# Mutating a nanobody against a bacterial DUF4911 domain-containing protein

Target, a bacterial DUF4911 domain-containing protein: MNPPTEIVLRTFKIEPKEIVFIKAILESYEGMVVMRTLEVGQPIIELLIAHDFSETIARVLEDLKKQVVLEEVPRPENAPSWP

Starting nanobody, numbered sequentially along the chain: QVQLQQSGGGLVQAGGSLRLSCAASGRTSSIYAVGWFRQAPGKEREFVGGILWIGGLTTYADSVRGRFTISRDDAKATVYLQMNSLKPEDTAVYYCATARIPSIYFTASEADIWGQGTQVTVSS

This is the structural model for those sequences.
């Protein structure tokens, strides 16, 4: 039995117009990160990041910030569990 | 609105190395990926490798994996193709292109903007 994969959760406020672009970029990194929307109105997104790819995804986020507003925020108290 | 200017290339002996450059200008913030393609005489353009503009993830065709490396210089908005251990069969015109789709791998018909091409000739 393999040990459980360690994960990191990060939460961001973004602009609504950027959701499709950000999702498309992160889908190219499938297996390293998963995205979901927590709050549609703001919107707030949450990233589930495999620990082994933390530095890779940090670079993706740094590059993204050069093109879009990506504000890290505290995880909302009532955020749903990951399935 | 995006332009790609290529440089590098030329004649090299088998086993040698060359570095190609692909400088992007214009609205570079709209670039998803840059791919390298090559076209030998009488053949179709084939994908050589690509790099995601955001995050820098790379992929390579099997024929060049381990010999070619793609990198990006953010400050210069430039993508490089480092070609090592060159073989005569690598002889072709090399092109860089932006992807029309948000994918690191794309076909020539899925490309948006093309560079002007650079001849690479590998002699035995």
């Amino acid at each position: 039995m393999n040990p459980p994969t360690e994960i990191v959760l990060r939460t961001f406020k973004i602009e609504p117009k950027e959701i499709v672009f950000i999702k498309a970029i992160l889908e190219s990194y499938e297996g390293m990160v998963v995205m979901r929307t927590l709050e549609v109105g703001q919107p707030i997104i949450e990233l589930l990041i495999a620990h082994d790819f933390s530095e890779t995804i940090a670079r993706v986020l740094e590059d993204l910030k050069k093109q879009v507003v990506l504000e890290e925020v505290p995880r909302p108290e009532n955020a749903p569990s990951w399935p | 609105q995006v332009q790609l200017q290529q440089s590098g290339g030329g004649l090299v002996q088998a086993g040698g190395s060359l570095r190609l450059s692909c400088a992007a200008s214009g609205r570079t913030s709209s670039i998803y990926a840059v791919g390298w393609f090559r076209q030998a005489p009488g053949k179709e353009r084939e994908f050589v490798g690509g790099i995601l503009w955001i995050g820098g993830l790379t992929t390579y065709a099997d024929s060049v994996r381990g010999r070619f490396t793609i990198s990006r210089d953010d400050a210069k908005a430039t993508v490089y193709l480092q070609m090592n251990s060159l073989k005569p069969e690598d002889t072709a015109v090399y092109y860089c292109a932006t992807a029309r789709i948000p994918s690191i791998y794309f076909t020539a018909s899925e490309a948006d903007i093309w560079g002007q091409g650079t001849q690479v000739t590998v002699s035995s």

All structures and changes in binding are computed predictions, unconfirmed by measurement.

## Trial 1

Problem: What follows from mutating the nanobody's Leu52 to Arg, Leu57 to Ile and Arg100 to Lys? Both CDR2 leucines rest against target Tyr29, Leu52 also meets target Ser28, and Arg100 in CDR3 has no stable contact.

Solution: Predicted affinity falls sharply, and no reliable complex emerges. A charge or altered branching beside the aromatic ring may spoil the fit, but the causes cannot be separated.

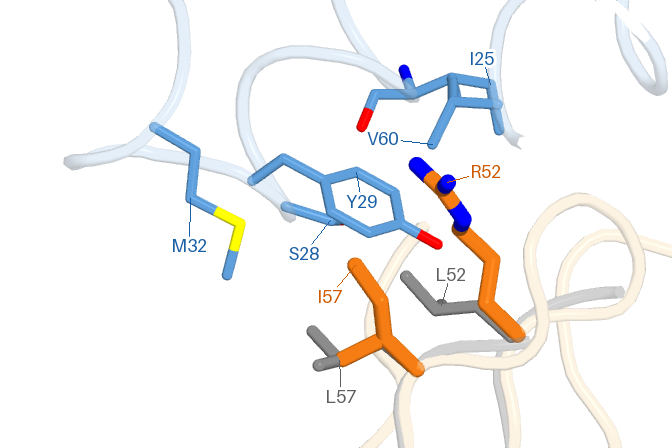
Leu52 to Arg and Leu57 to Ile, overlaid on the earlier pose near target Ser28 and Tyr29, with old side chains gray, new ones orange and target residues blue. Each close-up shows one of several predicted models, with close polar atoms joined by dashes; the text goes by what most predictions agree on, which may be fewer bonds.

## Trial 2

Problem: How does Leu57 to His fare alone? Besides side-chain contact, this leucine makes a backbone hydrogen bond with target Tyr29.

Solution: The calculation strongly disfavors it and leaves the docking uncertain. A flat, polar ring probably cannot reproduce leucine's hydrophobic fit.

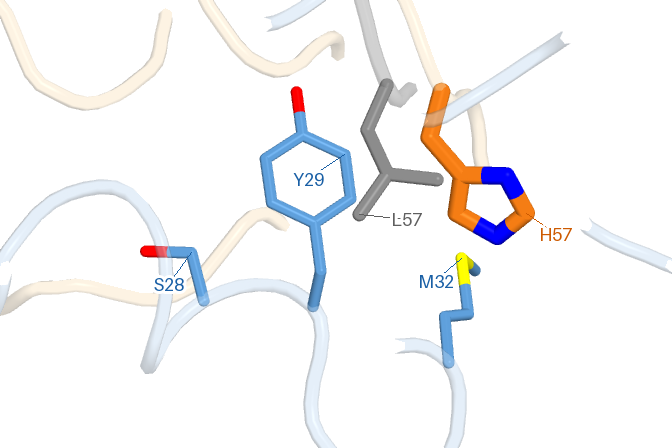
Leu57 to His, with target Ser28, Tyr29 and Met32.

## Trial 3

Problem: What about Leu52 to Phe, Gly56 to Asn and Leu57 to Val? The leucines lie against target Tyr29, which Gly56 only grazes.

Solution: The trio is predicted to weaken binding greatly, with no dependable pose. Phenylalanine may crowd the site, asparagine strain the loop, or valine fall short of the tyrosine.

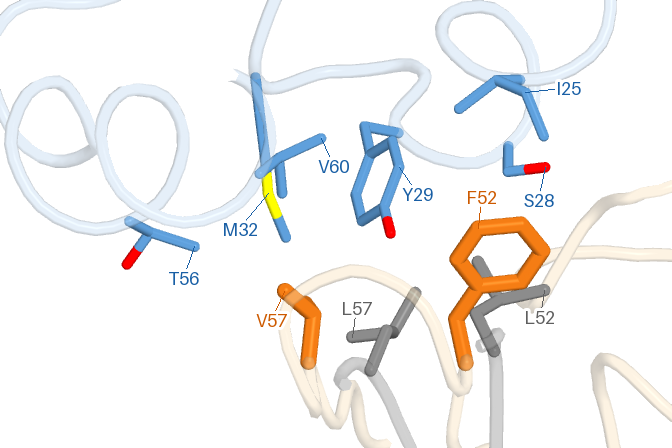
Leu52 to Phe and Leu57 to Val, with target Ile25, Ser28 and Tyr29.

## Trial 4

Problem: What does Gly55 to His do? This CDR2 glycine forms a backbone hydrogen bond with target Asp63.

Solution: Predicted affinity drops steeply, and the nanobody cannot be placed with confidence. With its backbone so close to the target helix, this position may have no room for a side chain.

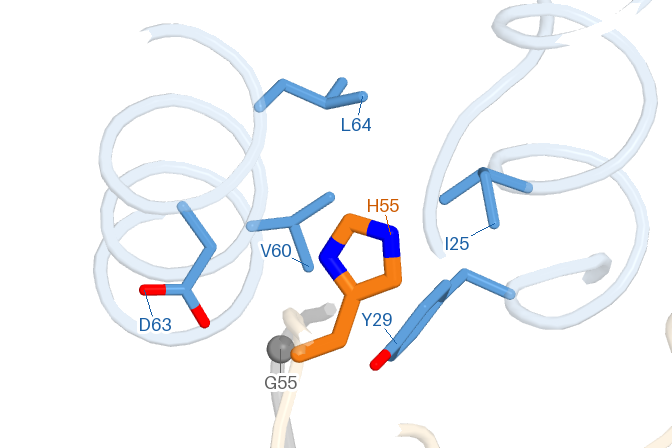
Gly55 to His, overlaid on the earlier pose near target Tyr29, Val60 and Asp63.

## Trial 5

Problem: How do Tyr32 to His, Leu52 to Ile and Ala99 to Asn fare together? Tyr32 in CDR1 contacts target Phe21 and Ile25, Leu52 contacts target Ser28 and Tyr29, and Ala99 has no regular partner.

Solution: Predicted affinity is essentially unchanged, so the starting design stays. His32 keeps only Phe21, Ile52 meets Ile25 and Tyr29, and Asn99 remains unengaged. The nanobody's Ile104 gains a backbone hydrogen bond with target Ser28, while its Asp74 loses both a salt bridge to target Lys66 and an unfavorable approach to target Asp63. Gains and losses may cancel.

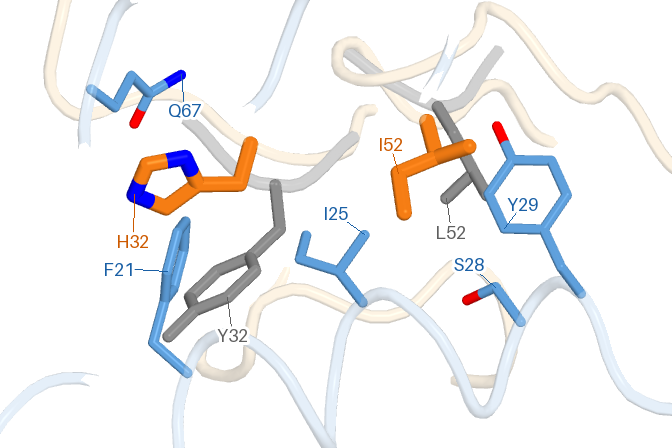
Leu52 to Ile and Tyr32 to His, with target Phe21, Ile25 and Tyr29.

## Trial 6

Problem: What happens with Leu57 to Pro? Leucine engages target Tyr29 through both side chain and backbone.

Solution: This mutation is heavily disfavored by the calculation, which finds no convincing arrangement. Proline has less reach, lacks an amide hydrogen and restricts the backbone, so it could disturb both interactions.

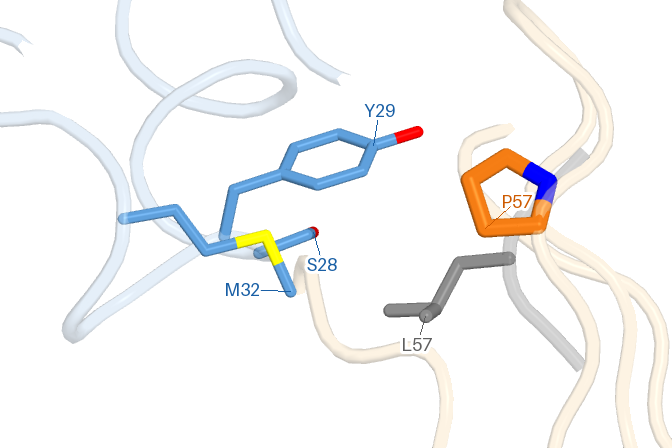
Leu57 to Pro, with target Ser28, Tyr29 and Met32.

## Trial 7

Problem: What is the effect of Ile54 to Leu? This CDR2 isoleucine nestles among target Phe21, Ile25, Val60, Asp63 and Leu64, and its backbone hydrogen-bonds with target Tyr29.

Solution: Binding is predicted to weaken severely, and the pose becomes unreliable. The two side chains are equal in size and differ in branching, which suggests that this largely hydrophobic pocket selects for shape.

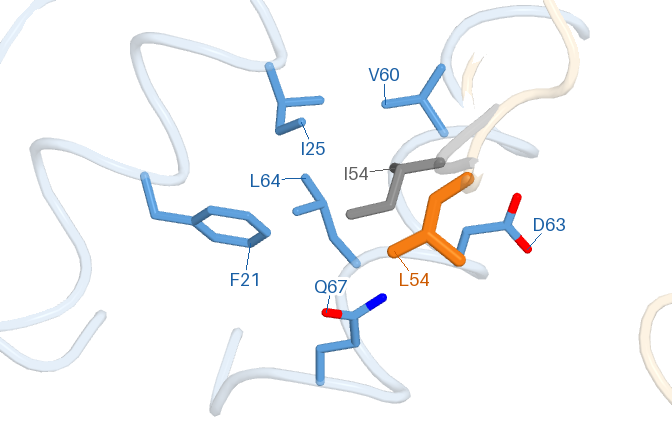
Ile54 to Leu, overlaid on the earlier pose among target Phe21, Ile25, Val60 and Leu64.

## Trial 8

Problem: What comes of Ser29 to Asn, Gly55 to Tyr and Leu57 to Val? Ser29 in CDR1 brushes target Gln67, Gly55 hydrogen-bonds with target Asp63, and Leu57 leans on target Tyr29.

Solution: Predicted affinity plunges, leaving no trustworthy complex. Crowding at position 55 would fit the earlier histidine result, although the other mutations may contribute.

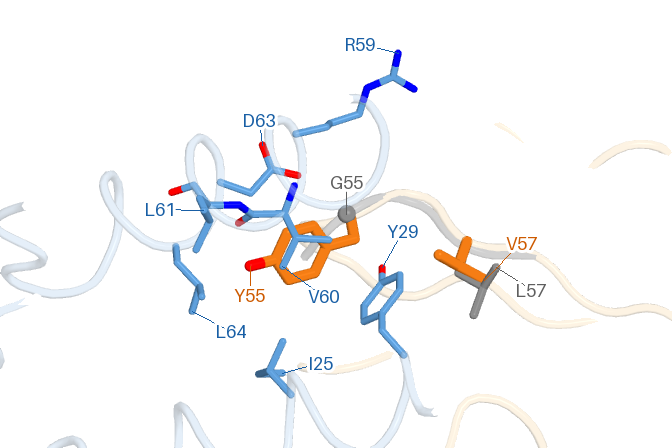
Gly55 to Tyr and Leu57 to Val, overlaid on the earlier pose near target Tyr29, Val60 and Asp63.

## Trial 9

Problem: How does Trp53 to Leu fare? This CDR2 tryptophan only skims target Asp63 and Gln67.

Solution: It is predicted to strengthen binding, and the variant becomes the best design so far. Leu53 just grazes Asp63, but other nanobody contacts shift. Leu57 gains target Ser28 as Leu52 loses it, Pro102 gains target Phe21 and Ile25, and Tyr32 loses Ile25. Asp74 also moves clear of the like charge on target Asp63. Removing a bulky, little-used ring may let the loops settle better.

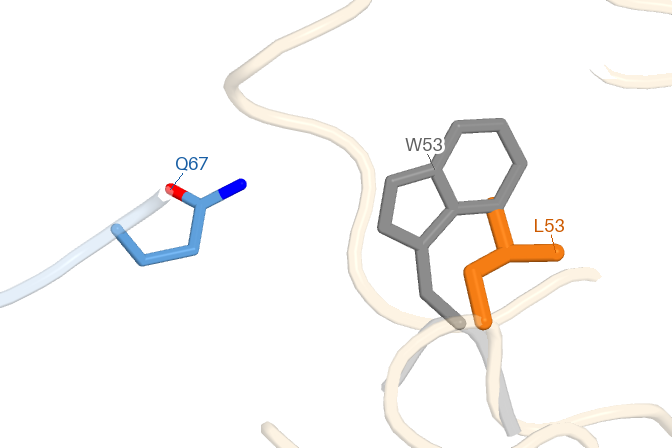
Trp53 to Leu, with target Gln67.

## Trial 10

Problem: What does Thr107 to Ser do? This CDR3 threonine has no lasting contact with the target.

Solution: Predicted affinity holds level, and the mutation is not kept. Serine is equally unengaged, so the lost methyl group probably matters little.

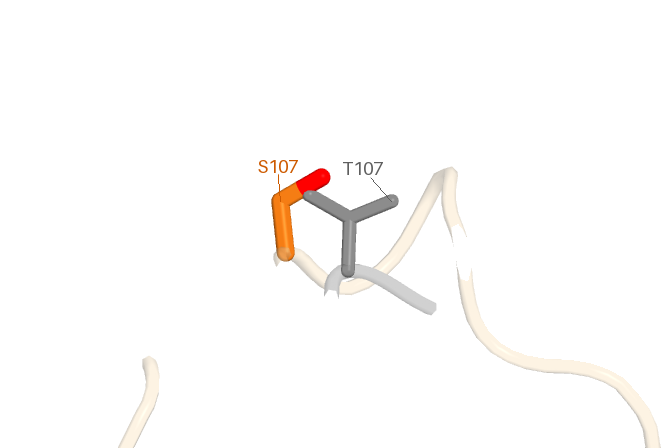
Thr107 to Ser, with no target residue close enough to draw.

## Trial 11

Problem: What follows from Arg100 to Gly, Ser103 to Arg and Ile104 to Ala in CDR3? Arg100 has no stable partner, and the other two lightly touch target Ser28.

Solution: Predicted affinity rises, and all three join Leu53 in the best design so far. Arg103 still brushes Ser28, while Gly100 and Ala104 make no consistent contact. Neighboring Pro102 gains a backbone hydrogen bond with Ser28 and gives up target Phe21. The loop may sit more favorably, but no single mutation can be credited.

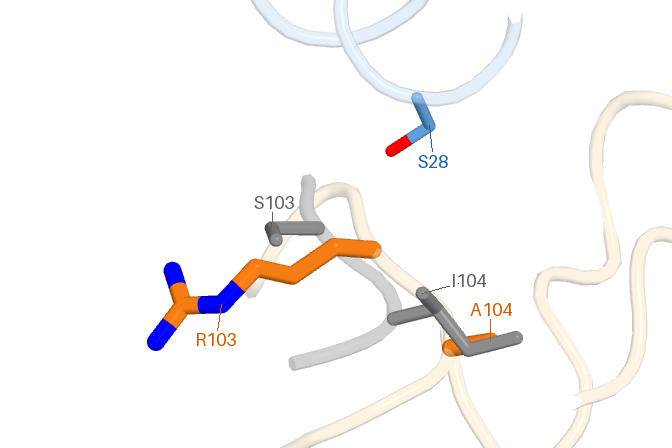
Ser103 to Arg and Ile104 to Ala, with target Ser28.

## Trial 12

Problem: What about Tyr32 to Leu? In the best design so far, this tyrosine rests only on target Phe21.

Solution: The calculation favors the mutation, and it is carried forward. Leu32 contacts the same phenylalanine, so the contacts alone do not explain the gain. A compact nonpolar side chain may suit that ring better.

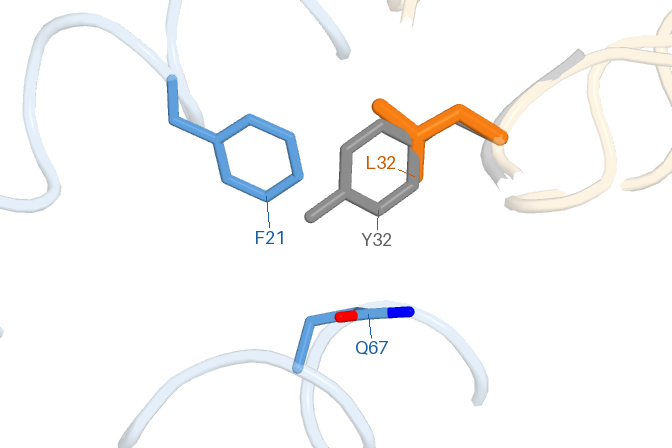
Tyr32 to Leu, with target Phe21 and Gln67.

## Trial 13

Problem: How do Gly55 to Glu, Gly56 to Tyr and Arg103 to Glu fare? Gly55 makes a backbone hydrogen bond with target Asp63, and Gly56 now makes one with target Tyr29. Arg103 grazes target Ser28.

Solution: The set is predicted to weaken binding drastically, with no credible docking. Replacing both glycines may distort or crowd the loop, and Glu55 could repel Asp63. None of these effects is isolated.

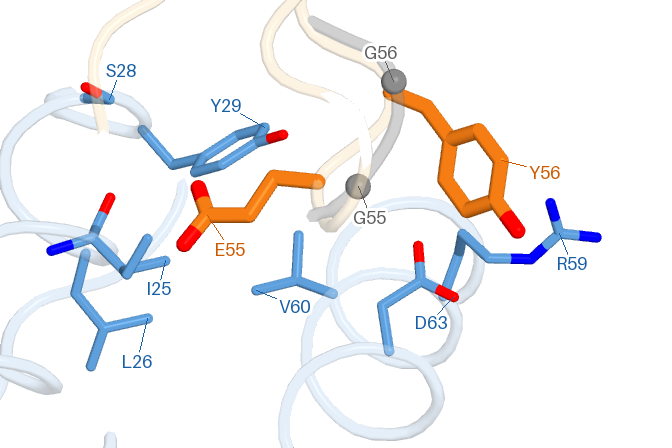
Gly55 to Glu and Gly56 to Tyr, overlaid on the earlier pose near target Tyr29 and Asp63.

## Trial 14

Problem: What comes of Tyr105 to Lys, Thr107 to Ser and Ser109 to Glu? None of these CDR3 residues regularly touches the target.

Solution: The calculation shows no real preference, and none is adopted. The replacements also stay off the interface, which probably explains why the new charges matter so little.

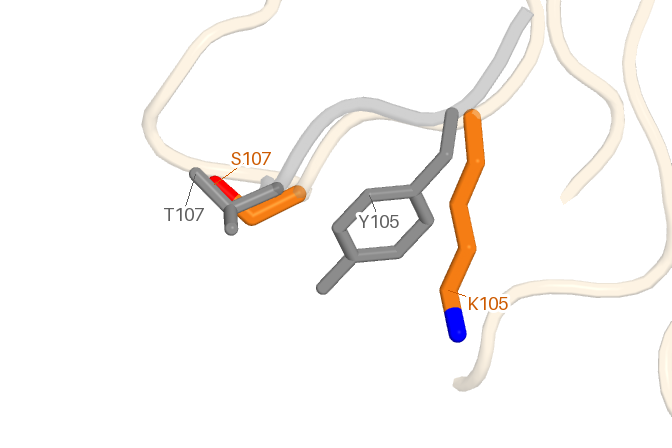
Tyr105 to Lys and Thr107 to Ser, with no target residue within drawing range.

## Trial 15

Problem: What is the effect of Leu57 to Arg? Leucine now lies against target Ser28 and Tyr29, retaining its backbone hydrogen bond with the latter.

Solution: Predicted affinity falls a long way, and the pose is uncertain. As with histidine and proline, the likely cost is losing leucine's close nonpolar fit, here replaced by a long, charged chain.

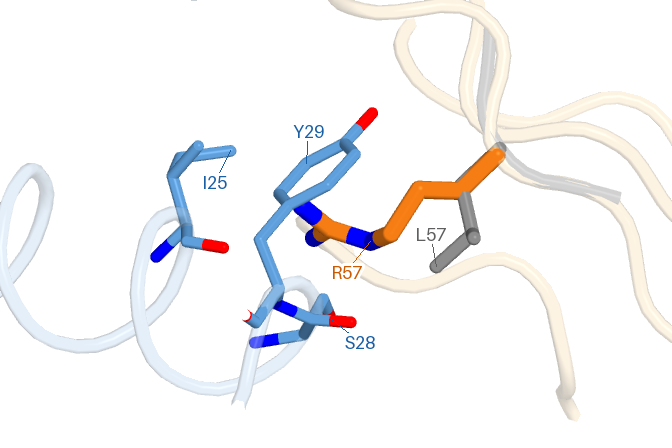
Leu57 to Arg, overlaid on the earlier pose near target Ile25, Ser28 and Tyr29.

## Trial 16

Problem: How does Ser109 to Glu fare alone? The serine has no steady partner on the target.

Solution: Predicted affinity barely moves, so serine stays. Glutamate finds no partner either and is probably too distant to matter.

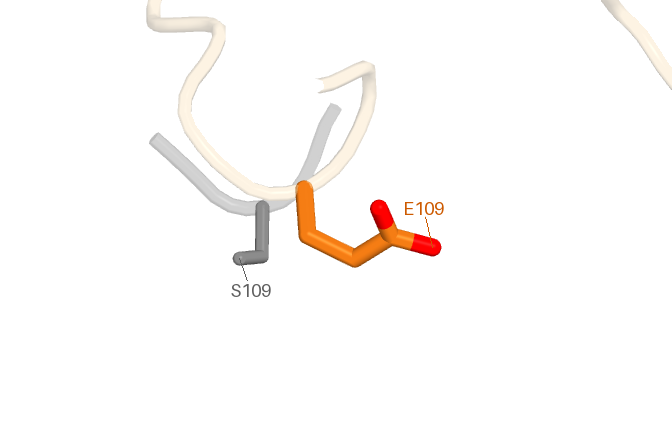
Ser109 to Glu, with no target residue near enough to show.

## Trial 17

Problem: What happens with Leu57 to Arg, Pro102 to Asp and Arg103 to Ser? Leu57 contacts target Ser28 and Tyr29. Pro102 sits on target Ala24 and Ile25 and makes a backbone hydrogen bond with Ser28, which Arg103 brushes.

Solution: The calculation strongly disfavors the combination and yields no reliable complex. Aspartate seems ill suited to proline's nonpolar surroundings, but Arg57 alone has a similar effect, so the CDR3 mutations cannot be judged.

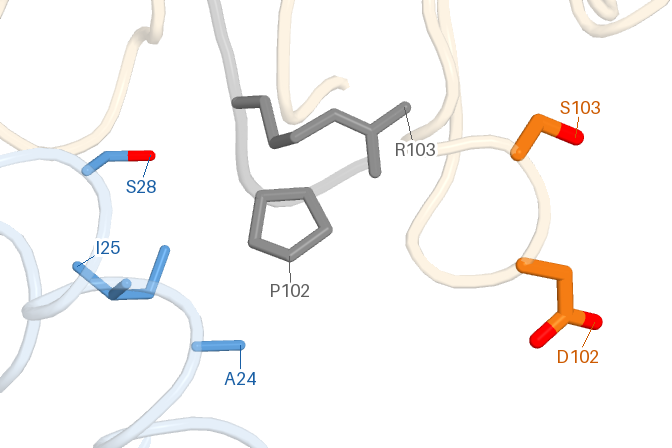
Pro102 to Asp and Arg103 to Ser, overlaid on the earlier pose near target Ala24, Ile25 and Ser28.

## Trial 18

Problem: What does Thr107 to Ser do now that CDR1 and CDR3 have changed? The threonine still lacks a stable target contact.

Solution: Predicted affinity is again about the same, and threonine stays. Serine makes no lasting contact, consistent with a position outside the interface.

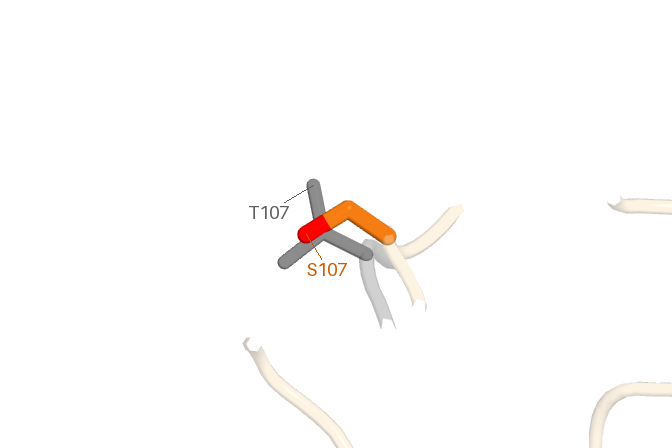
Thr107 to Ser, with no target residue close enough to appear.

## The best design and what the target wants

The best design overall comes from trial 12: QVQLQQSGGGLVQAGGSLRLSCAASGRTSSILAVGWFRQAPGKEREFVGGILLIGGLTTYADSVRGRFTISRDDAKATVYLQMNSLKPEDTAVYYCATAGIPRAYFTASEADIWGQGTQVTVSS

It carries Tyr32 to Leu, Trp53 to Leu, Arg100 to Gly, Ser103 to Arg and Ile104 to Ala. Its interface is modelled confidently, and its predicted affinity is far above that of the starting nanobody.

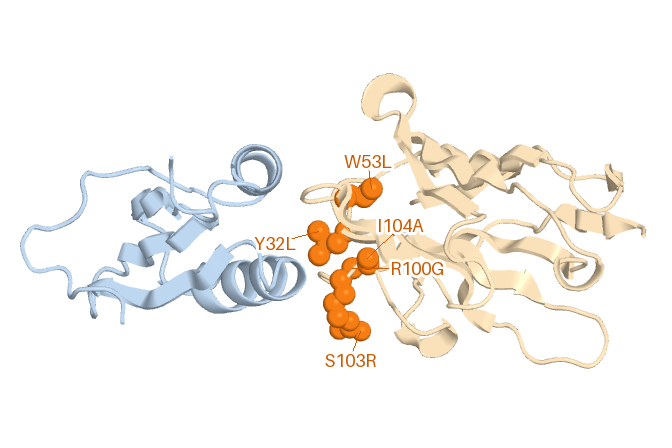
The whole final complex, with the target pale blue, the nanobody pale orange and side chains that differ from the start as orange spheres.

The predictions favor a closely fitted CDR2 against the target's helices. Nanobody position 54 needs isoleucine's shape among target Phe21, Ile25 and Leu64. Glycines at 55 and 56 supply backbone hydrogen bonds with target Asp63 and Tyr29. Leu57 and an aliphatic residue at 52 cover Tyr29.

Around this core, the calculation prefers leucine to the original aromatic residues at 32, against target Phe21, and at the edge position 53. Pro102 covers target Ala24 and Ile25 and hydrogen-bonds with target Ser28, helped perhaps by the combined Gly100, Arg103 and Ala104. Framework Arg72 forms a salt bridge with target Asp63 despite lying near target Arg59, though its contribution is untested.

The predictions argue against bulky side chains at 55, against histidine, proline or arginine at 57, and against even leucine at 54. The mutations tried at 105, 107 and 109, away from the target, offer no predicted gain.